An arginine dominates this site. It stands on a helix of the target, a large, positively charged side chain among histidines, a tyrosine and small polar residues, and the binder approaches it from several sides. The target is the tRNA-specific adenosine deaminase of Candidatus Hamiltonella defensa, an enzyme of the family that converts adenosine to inosine in tRNA. The binder is a nanobody, a single antibody domain that usually makes contact through three loops, CDR1 to CDR3.

Target sequence: MNIKTLPAPDSELDHHYWMRHALSLAEQAQASGEVPIGAVVVVNNQSIGEGWNQSVMCHDPTAHAEIIALRQAGRHQKNYRLVNATLYVTLEPCMMCVGAIMHSRIRGLVYGAPDPKKGGVAFLTRMMNIQVKRIDIKTDVLSQTCSRMLVDFFQQRRREQKAQVLKK

Starting nanobody: EVQLLESGGGLVQPGGSLRLSCAASGRPVSSMILAWFRQAPGKERELVSEITPTGYTHYADSVKGRFTISRDNSKNTLYLQMNSLKPEDTAVYYCNAFPRVRGEFVEYWGQGTLVTVSS

Structure prediction before any mutation:
């Protein structure tokens, strides 16, 4: 059996391509009134799991984009260990999602925008002095778009809350 | 199927300006992630700027503040306004579209337009 060896998907173009995929999922979250975060799990240049934030619609505090994408990937692979996978997500994962990512044994994590307040990667390295070992981490892929989308969402939510208070 | 046709490239002196156009067909420009990439001789293709369906933009650090991406929905056309051009901006510029087609994301490329910035 001859299997053609594929090149490793580690160029900036590959990261841009998959972050665009995650961004399109974040736009689905935004359109549904959810925090605009999207995620995709990739193995051998193929998507095996997709997720976007669904905490409000599913009434589930764990329904983050990363968790949904990882669950779908696990079902696809029939294995909770996602060796050789890379997770792309539009925002730095929180502590819950970093834990799930570590349990999944993935090779790579790529995120668009850092989260200085709730980011789990930064928290582990700065506050707990724990390195997220065996995971290749890259940030700042399409970060301007990823960040602006979140800022606009929370600004709009604040305006809506002010309008309801004044209406009363 | 999306088709993309770039125009507006040419020779310009340093400090000059050019506007690139990319006429799209097959799908509305407002429904796709659209981008400009460039490839200088001997270098890898790199992202210059990108715009999402809802209008969020991204710029490479090397062009931020000098280049502006925009679109005209009525003409179904993507633009790149390039100001304060430098010799380092010399490259073939490609229009790129990333629509979702029957549930899958598909990437489309134009043929490219050459921009030469020389003194």
């Amino acid at each position: 059996m001859n299997i053609k060896t594929l090149p490793a998907p580690d160029s900036e173009l590959d990261h841009h391509y998959w972050m665009r995929h995650a961004l399109s999922l974040a736009e689905q979250a935004q359109a549904s009134g959810e925090v605009p975060i999207g995620a995709v799990v990739v193995v051998n240049n193929q998507s095996i799991g997709e997720g976007w934030n669904q905490s409000v619609m599913c009434h589930d505090p764990t329904a983050h984009a990363e968790i949904i994408a990882l669950r779908q990937a696990g079902r696809h692979q029939k294995n909770y260990r996602l060796v050789n996978a890379t997770l792309y997500v539009t925002l730095e994962p929180c502590m819950m999602c970093v834990g799930a990512i570590m349990h999944s044994r993935i090779r790579g994590l790529v995120y668009g925008a850092p989260d200085p307040k709730k980011g789990g990667v930064a928290f582990l390295t700065r506050m707990m002095n724990i390195q997220v070992k065996r995971i290749d981490i890259k940030t700042d892929v399409l970060s301007q778009t990823c960040s602006r989308m979140l800022v606009d969402f929370f600004q709009q939510r604040r305006r809506e809350q002010k309008a309801q208070v004044l209406k009363k | 199927e999306v088709q993309l046709l770039e125009s507006g490239g040419g020779l310009v002196q340093p400090g000059g300006s050019l506007r690139l156009s990319c006429a799209a067909s097959g799908r509305p420009v407002s429904s796709m992630i659209l981008a400009w990439f460039r490839q200088a001789p001997g270098k890898e293709r790199e992202l210059v700027s990108e715009i999402t369906p809802t209008g969020y933009t991204h710029y490479a650090d090397s062009v931020k503040g000098r280049f502006t991406i925009s679109r005209d929905n009525s003409k179904n056309t993507l633009y790149l306004q390039m100001n304060s051009l430098k010799p380092e901006d010399t490259a073939v510029y490609y229009c790129n579209a990333f629509p979702r087609v029957r549930g899958e994301f598909v990437e489309y490329w134009g043929q490219g337009t050459l921009v030469t910035v020389s003194s």

Residues are numbered sequentially along each chain. Structures and outcomes alike come from a prediction model; they are plausible estimates, and nothing here was measured.

The arginine is target R20. In the starting model, the binder's E50 (CDR2) and E107 (CDR3) both form salt bridges with it, N96 hydrogen-bonds to it, and I33 and F98 pack against it. Elsewhere, CDR2 runs along target E27 and the stretch from L142 to D152, while F105 in CDR3 sits on target H21 and S24. Each trial below changed the best design so far, beginning with this one.

### Trial 1: T57S, Y59F, A97V, E107G

These four substitutions together gave a large predicted loss, and the starting design was kept. Before the change, T57 and Y59 in CDR2 made backbone hydrogen bonds to target T145 and Q144, A97 lightly touched target R20, and E107 packed on target Y17 while pairing with R20. Afterward the model could not place the binder with confidence. Glycine has no side chain to offer a positive charge, so E107G is a plausible contributor, but the group does not isolate it.

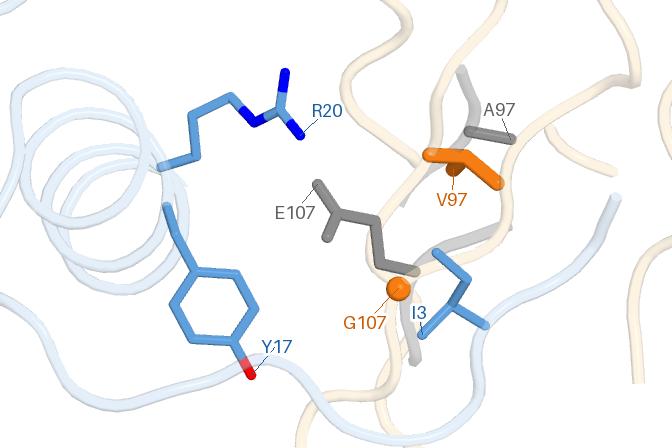
Close-up of E107G and A97V, with the old side chains in gray, the new ones in orange and target residues I3, Y17 and R20 in blue. In every panel, a dashed line is a polar contact in that particular model; some don't hold up in repeat predictions, and the text doesn't count them.

### Trial 2: P28A, T52I, P53R, H58D

This set was computed to be unfavorable, so the starting design stayed in place. The new contacts look attractive at first: R53 formed a salt bridge with target E27, and D58 kept the packing of H58 on L142 and Q144 while adding hydrogen bonds along target residues 143 to 145. Against that, I52 packed on E27 and T145 but gave up the hydrogen bond T52 had made to E27, probably because its side chain is purely greasy. The binder's F37 and E50 also lost contacts with target H16. P28 touched nothing before or after. Which change cost most is unknown.

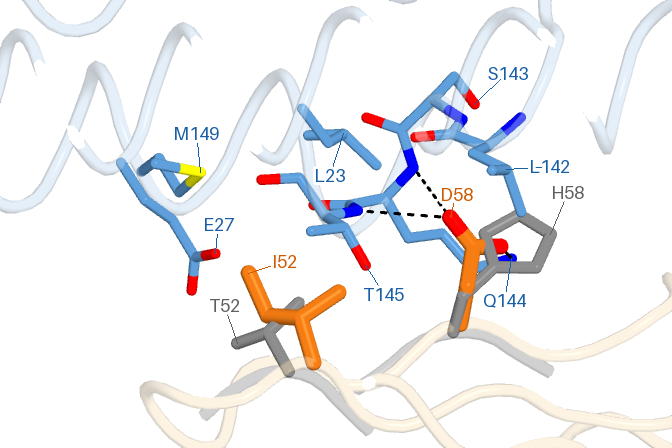
Close-up of H58D and T52I, with target residues L23, E27, L142, S143, Q144, T145 and M149.

### Trial 3: F105L

Alone, this CDR3 substitution weakened the modelled interaction, and it was not carried forward. F105 had packed on target H21 and S24. L105 still reached H21 and gained a backbone hydrogen bond to target Y17, but its packing on S24 was gone. Further off, T52 and T54 lost their hydrogen bonds to target E27, and R100 lost its salt bridge with the target's own E50. Leucine is greasy but not aromatic, which may make it a poorer partner for the histidine.

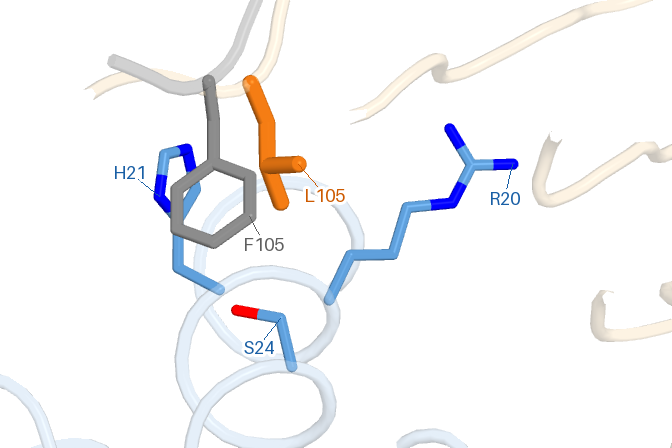
Close-up of F105L, with target residues R20, H21 and S24.

### Trial 4: E107Y

A large predicted loss followed from this single substitution, and the starting design remained the best. E107 had packed on target Y17 and formed a salt bridge with R20. With Y107 the model found no placement it could trust. Tyrosine can pack, but it carries no negative charge to balance the arginine, which is a likely part of the problem.

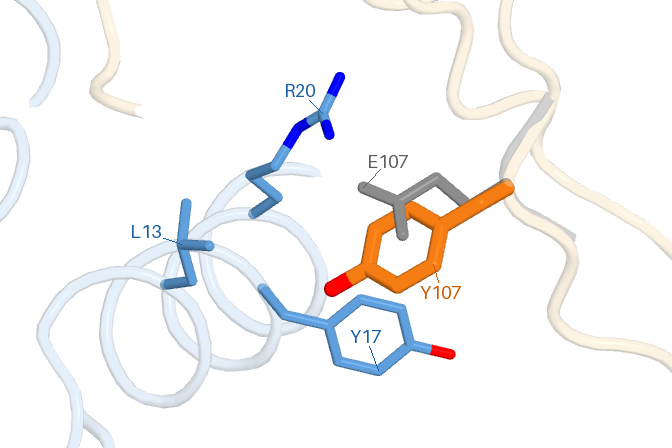
Close-up of E107Y, the variant laid onto the earlier design's pose, with target residues L13, Y17 and R20.

### Trial 5: E50K

The modelled interaction became far weaker here, and the change was dropped. The binder's E50, in CDR2, had paired with target R20, hydrogen-bonded to H16 and packed on L142. K50 left no dependable pose. Lysine puts a positive charge where the target already has one, so repulsion is the simplest inference.

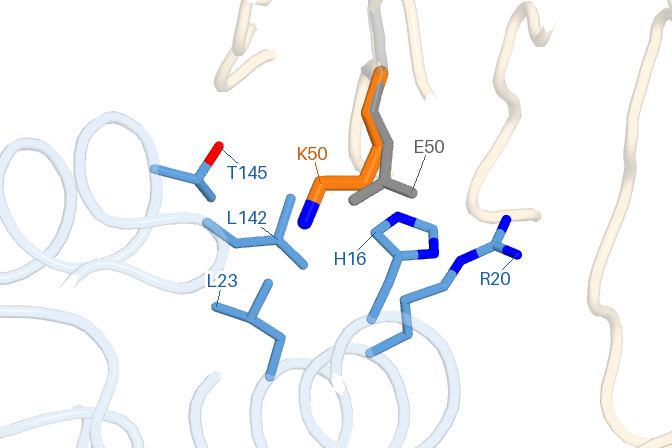
Close-up of E50K, the variant laid onto the earlier design's pose, with target residues H16, R20, L23, L142 and T145.

### Trial 6: I33V

This CDR1 substitution brought a predicted gain, and V33 became part of the best design so far. I33 had packed on target R20, whereas the smaller V33 only grazed it. H58 gained a side-chain hydrogen bond to the backbone of target Q144, but T52 and T54 lost theirs to E27, and T57 lost its backbone bond to T145. On balance, these contacts do not explain the gain.

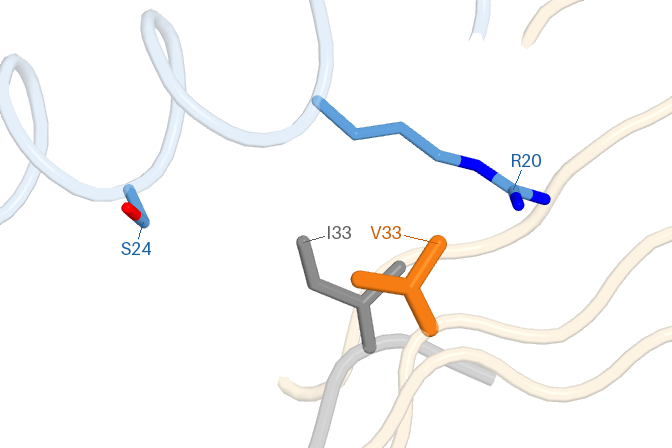
Close-up of I33V, with target residues R20 and S24.

### Trial 7: T57L, N96Q, F98Y, E107W

Made on the V33 design, this combination was computed to be strongly unfavorable and was set aside. Q96 kept the hydrogen bond of N96 to target R20, and L57 touched Q144 and T145 as lightly as T57 had. The differences lay in CDR3. F98 had packed on Y17, R20 and H21, but Y98 made only slight contact with R20; W107 packed on Y17 and R20 without the salt bridge of E107. The whole binder also shifted, and R100 now paired with target E27. Losing a negative charge beside R20 may have hurt, though the four changes cannot be separated.

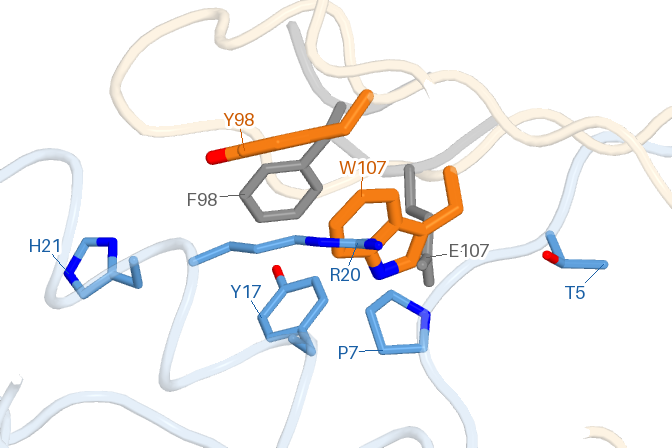
Close-up of E107W and F98Y, with target residues T5, P7, Y17, R20 and H21.

### Trial 8: P53A

This was a predicted loss, so P53 stayed. In the V33 design, P53 had no lasting contact with the target, and A53 only brushed E27. Around it, T54 regained a hydrogen bond to E27 and T57 its backbone bond to T145, while E50 lost its packing on L142 and H58 its bond to the backbone of Q144. The contacts are mixed and do not settle the matter; proline's rigidity may help hold the loop.

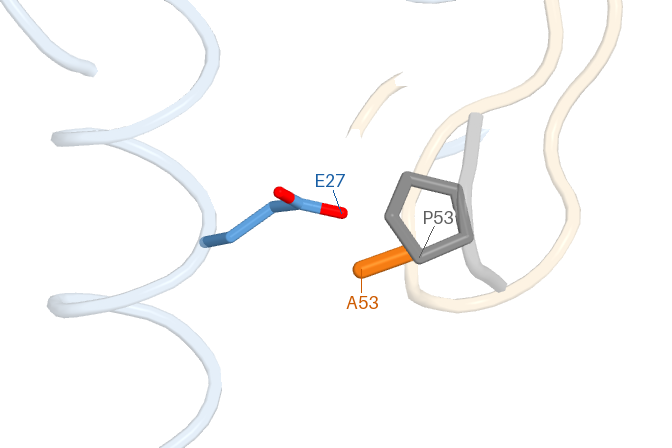
Close-up of P53A, with target residue E27.

### Trial 9: T54L

On its own, this CDR2 substitution produced a large predicted loss, and T54 was retained. T54 had lightly touched target E27; L54 packed on it more firmly, and T57 regained its backbone hydrogen bond to T145. Contacts alone would suggest an improvement, so they leave the result unexplained. One possibility is that a greasy side chain beside a charged glutamate gains little.

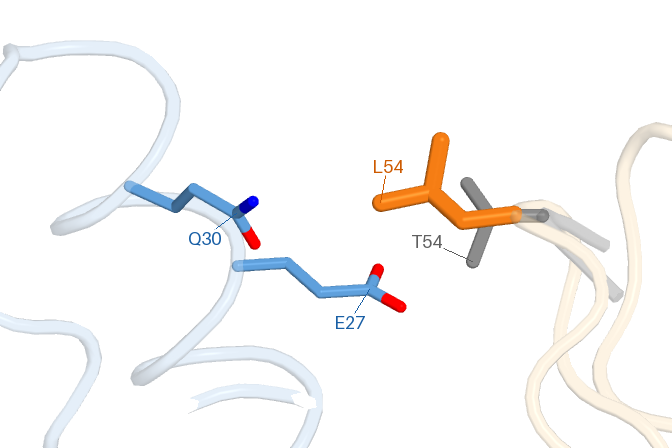
Close-up of T54L, with target residues E27 and Q30.

### Trial 10: Y56F, T57V, Y59N, F98L

The modelled interaction was much weaker with these four substitutions, and the V33 design held its place. Y56 had packed on T145, R148, M149 and D152 of the target and hydrogen-bonded to D152. Y59 had made a backbone bond to Q144, T57 a light contact with Q144 and T145, and F98 had packed on Y17, R20 and H21. None of this survived in a trustworthy pose. Phenylalanine lacks tyrosine's hydroxyl, so F56 could not keep the side-chain bond to D152, but the blame may be shared.

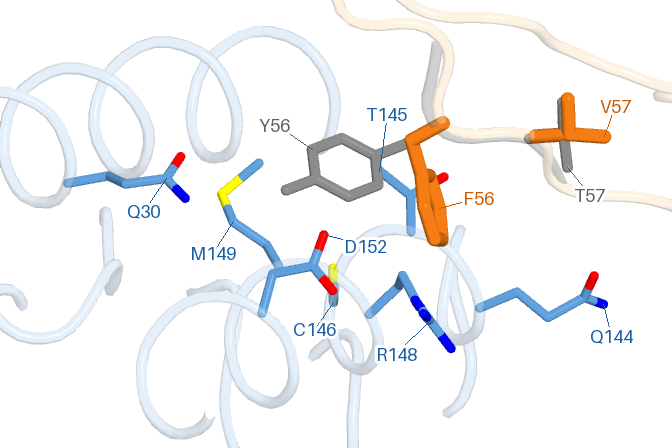
Close-up of Y56F and T57V, the variant laid onto the earlier design's pose, with target residues Q30, Q144, T145, C146, R148, M149 and D152.

### Trial 11: E50D

Shortening this side chain was computed to be highly unfavorable, and the binder's E50 was kept. It had been holding a salt bridge with target R20 and packing on L142; with D50, the model had no confident placement. Aspartate carries the same charge as glutamate but is shorter, so reach appears to matter here as well as charge.

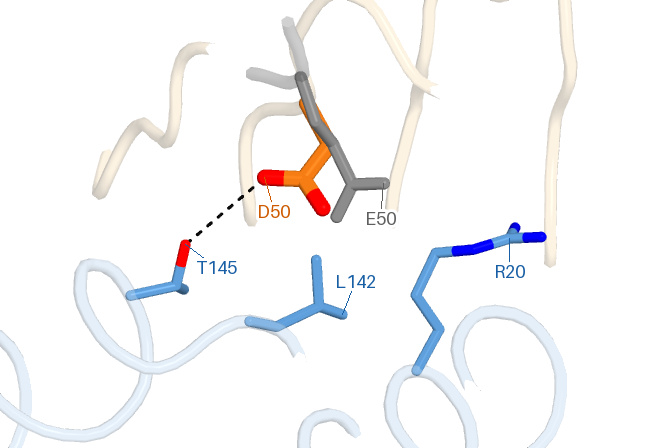
Close-up of E50D, with target residues R20, L142 and T145.

### Trial 12: T54L, H58Q, Y59W, P99L

Together these substitutions gave a predicted gain, and all four were carried forward. L54 lightly touched target E27 and Q30. Q58 kept the packing of H58 on L142 and Q144, and its side chain now bonded to the backbone of S143, Q144 and T145. W59 preserved the backbone bond to Q144, and L99, like P99, had no steady contact. T57 regained its backbone bond to T145, and R100 its salt bridge with target E50, while the binder's E50 lost its packing on L142. Glutamine's polar amide suits exposed backbone, a reasonable but unproven source of the gain. T54L had failed alone, so its effect evidently depends on its companions.

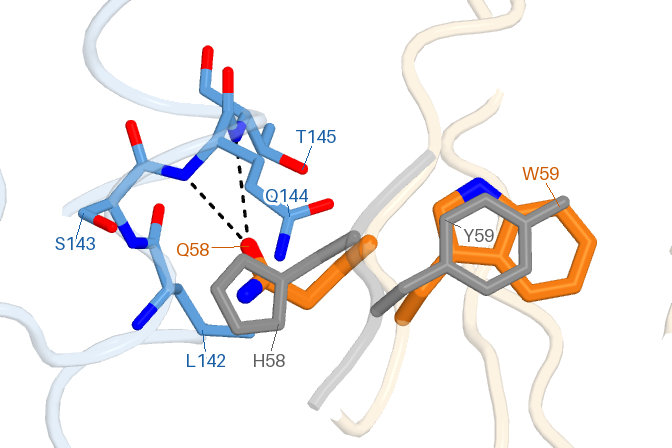
Close-up of H58Q and Y59W, with target residues L142, S143, Q144 and T145.

### Trial 13: V33D, Y56F, F98M, F105M

A large predicted loss came from this set, and the design from trial 12 was kept. V33 had only grazed target R20, Y56 had packed around R148 and M149 and bonded to D152, F98 had packed on R20 and H21, and F105 on H21 and S24. The model could no longer position the binder reliably. Three aromatic or hydroxyl-bearing contacts changed at once, so the loss may reflect missing aromatic character, but no single culprit emerges.

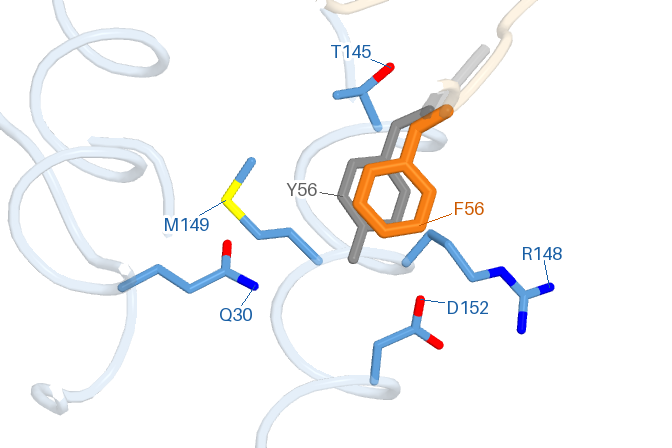
Close-up of Y56F, the variant laid onto the earlier design's pose, with target residues Q30, T145, R148, M149 and D152.

### Trial 14: V33I

Returning isoleucine to CDR1 was computed to be favorable, and I33 joined the best design so far. V33 had only skimmed target R20; I33 packed on it. T52 also gained packing on target L23, and V106 on K4. The larger greasy side chain probably fills more space, yet trial 6 favored the opposite exchange, so the preference seems to depend on the surrounding sequence.

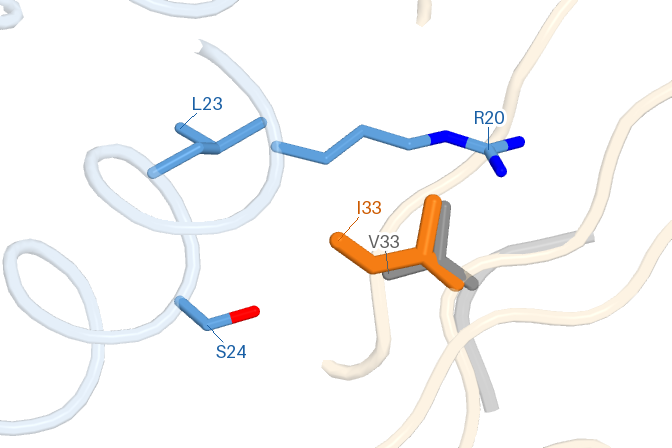
Close-up of V33I, with target residues R20, L23 and S24.

### Trial 15: L54K, Q58R, N96E, F105N

This group made the modelled interaction far weaker, and none of it was kept. L54 had packed on E27 and Q30, Q58 had held the backbone of target residues 143 to 145, N96 had bonded to R20, and F105 had packed on H21 and S24. No reliable pose remained. By charge alone, K54 near E27 and E96 near R20 might have seemed suitable, so the trouble may lie in lost packing, such as that of F105.

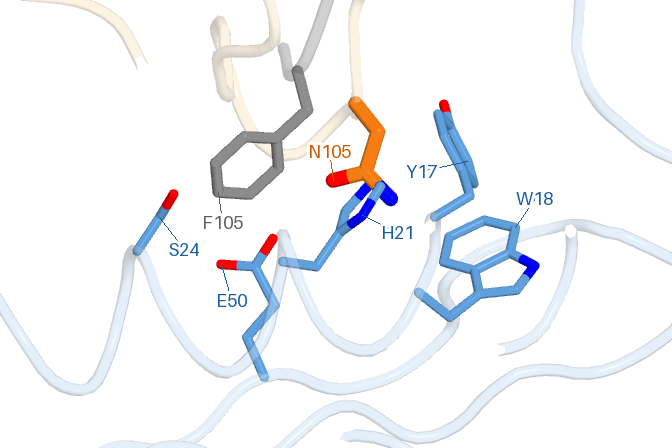
Close-up of F105N, the variant laid onto the earlier design's pose, with target residues Y17, W18, H21, S24 and E50.

### Trial 16: A35D, L54Y, F105Q, V106Y

These substitutions brought another large predicted loss, and the trial 14 design stood. A35 had barely met R20, L54 had packed on E27 and Q30, F105 on H21 and S24, and V106 on K4. In the new model the binder moved, and all four positions lost the target. The binder's E50 also lost its salt bridge with R20. Replacing greasy F105 with polar glutamine may have weakened the anchor, though the group hides each share.

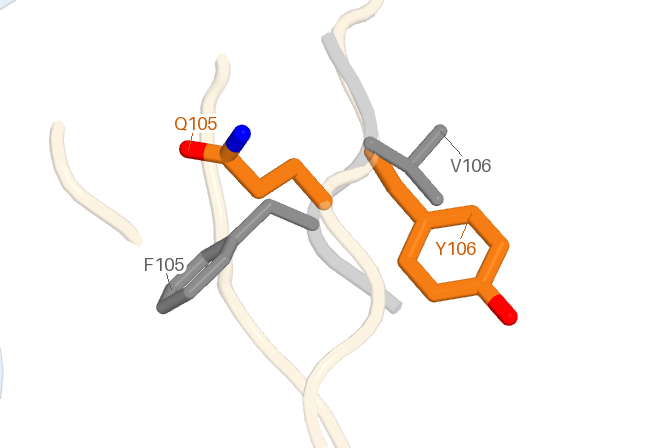
Close-up of F105Q and V106Y, the old binder laid onto the new pose, with no target residue near enough to be drawn.

### The overall best

The best design came from trial 14, and its computed advantage over the start is large. Since position 33 went from isoleucine to valine and back, the net changes are T54L, H58Q, Y59W and P99L.

Final nanobody: EVQLLESGGGLVQPGGSLRLSCAASGRPVSSMILAWFRQAPGKERELVSEITPLGYTQWADSVKGRFTISRDNSKNTLYLQMNSLKPEDTAVYYCNAFLRVRGEFVEYWGQGTLVTVSS

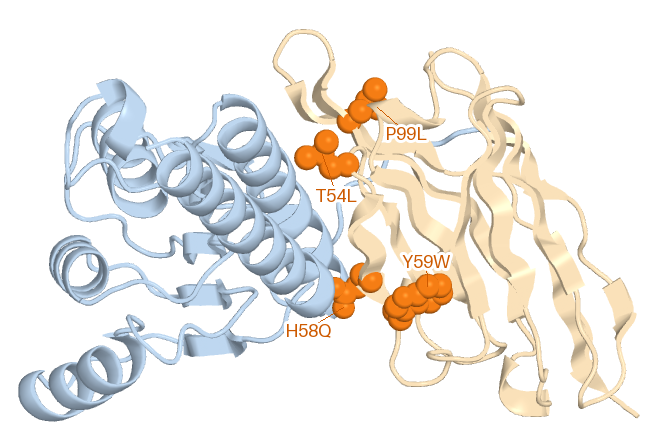
The whole final complex, with the target in pale blue, the binder in pale orange and the side chains that differ from the start as orange spheres.

### What this target wants from a binder

The predictions favor negative charge around target R20. Binder position 50 should stay glutamate: lysine and the shorter aspartate each failed alone. Position 107 also favors glutamate; tyrosine failed alone, and glycine and tryptophan appeared in losing groups.

F105 is best left aromatic, facing H21 and S24. Leucine was worse by itself, and methionine, asparagine and glutamine all appeared in failed sets. F98 and Y56 look similarly valuable, but their replacements were tested only in groups.

Along target residues 142 to 145, a polar side chain at position 58 that can bond to backbone looks useful. Glutamine came with a gain, though aspartate made similar bonds in a losing set. Tryptophan at 59 is supported only as part of the winning combination.

Some positions depend on context. Leucine at 54 hurt alone but belonged to a successful group, and position 33 accepted valine or isoleucine according to its surroundings. Proline at 53 is worth keeping, even with little direct contact.

Above all, the predictions advise against removing or reversing the negative charges that face R20, and against trading F105 for a smaller or polar side chain. They also caution against judging a substitution by its new contacts alone.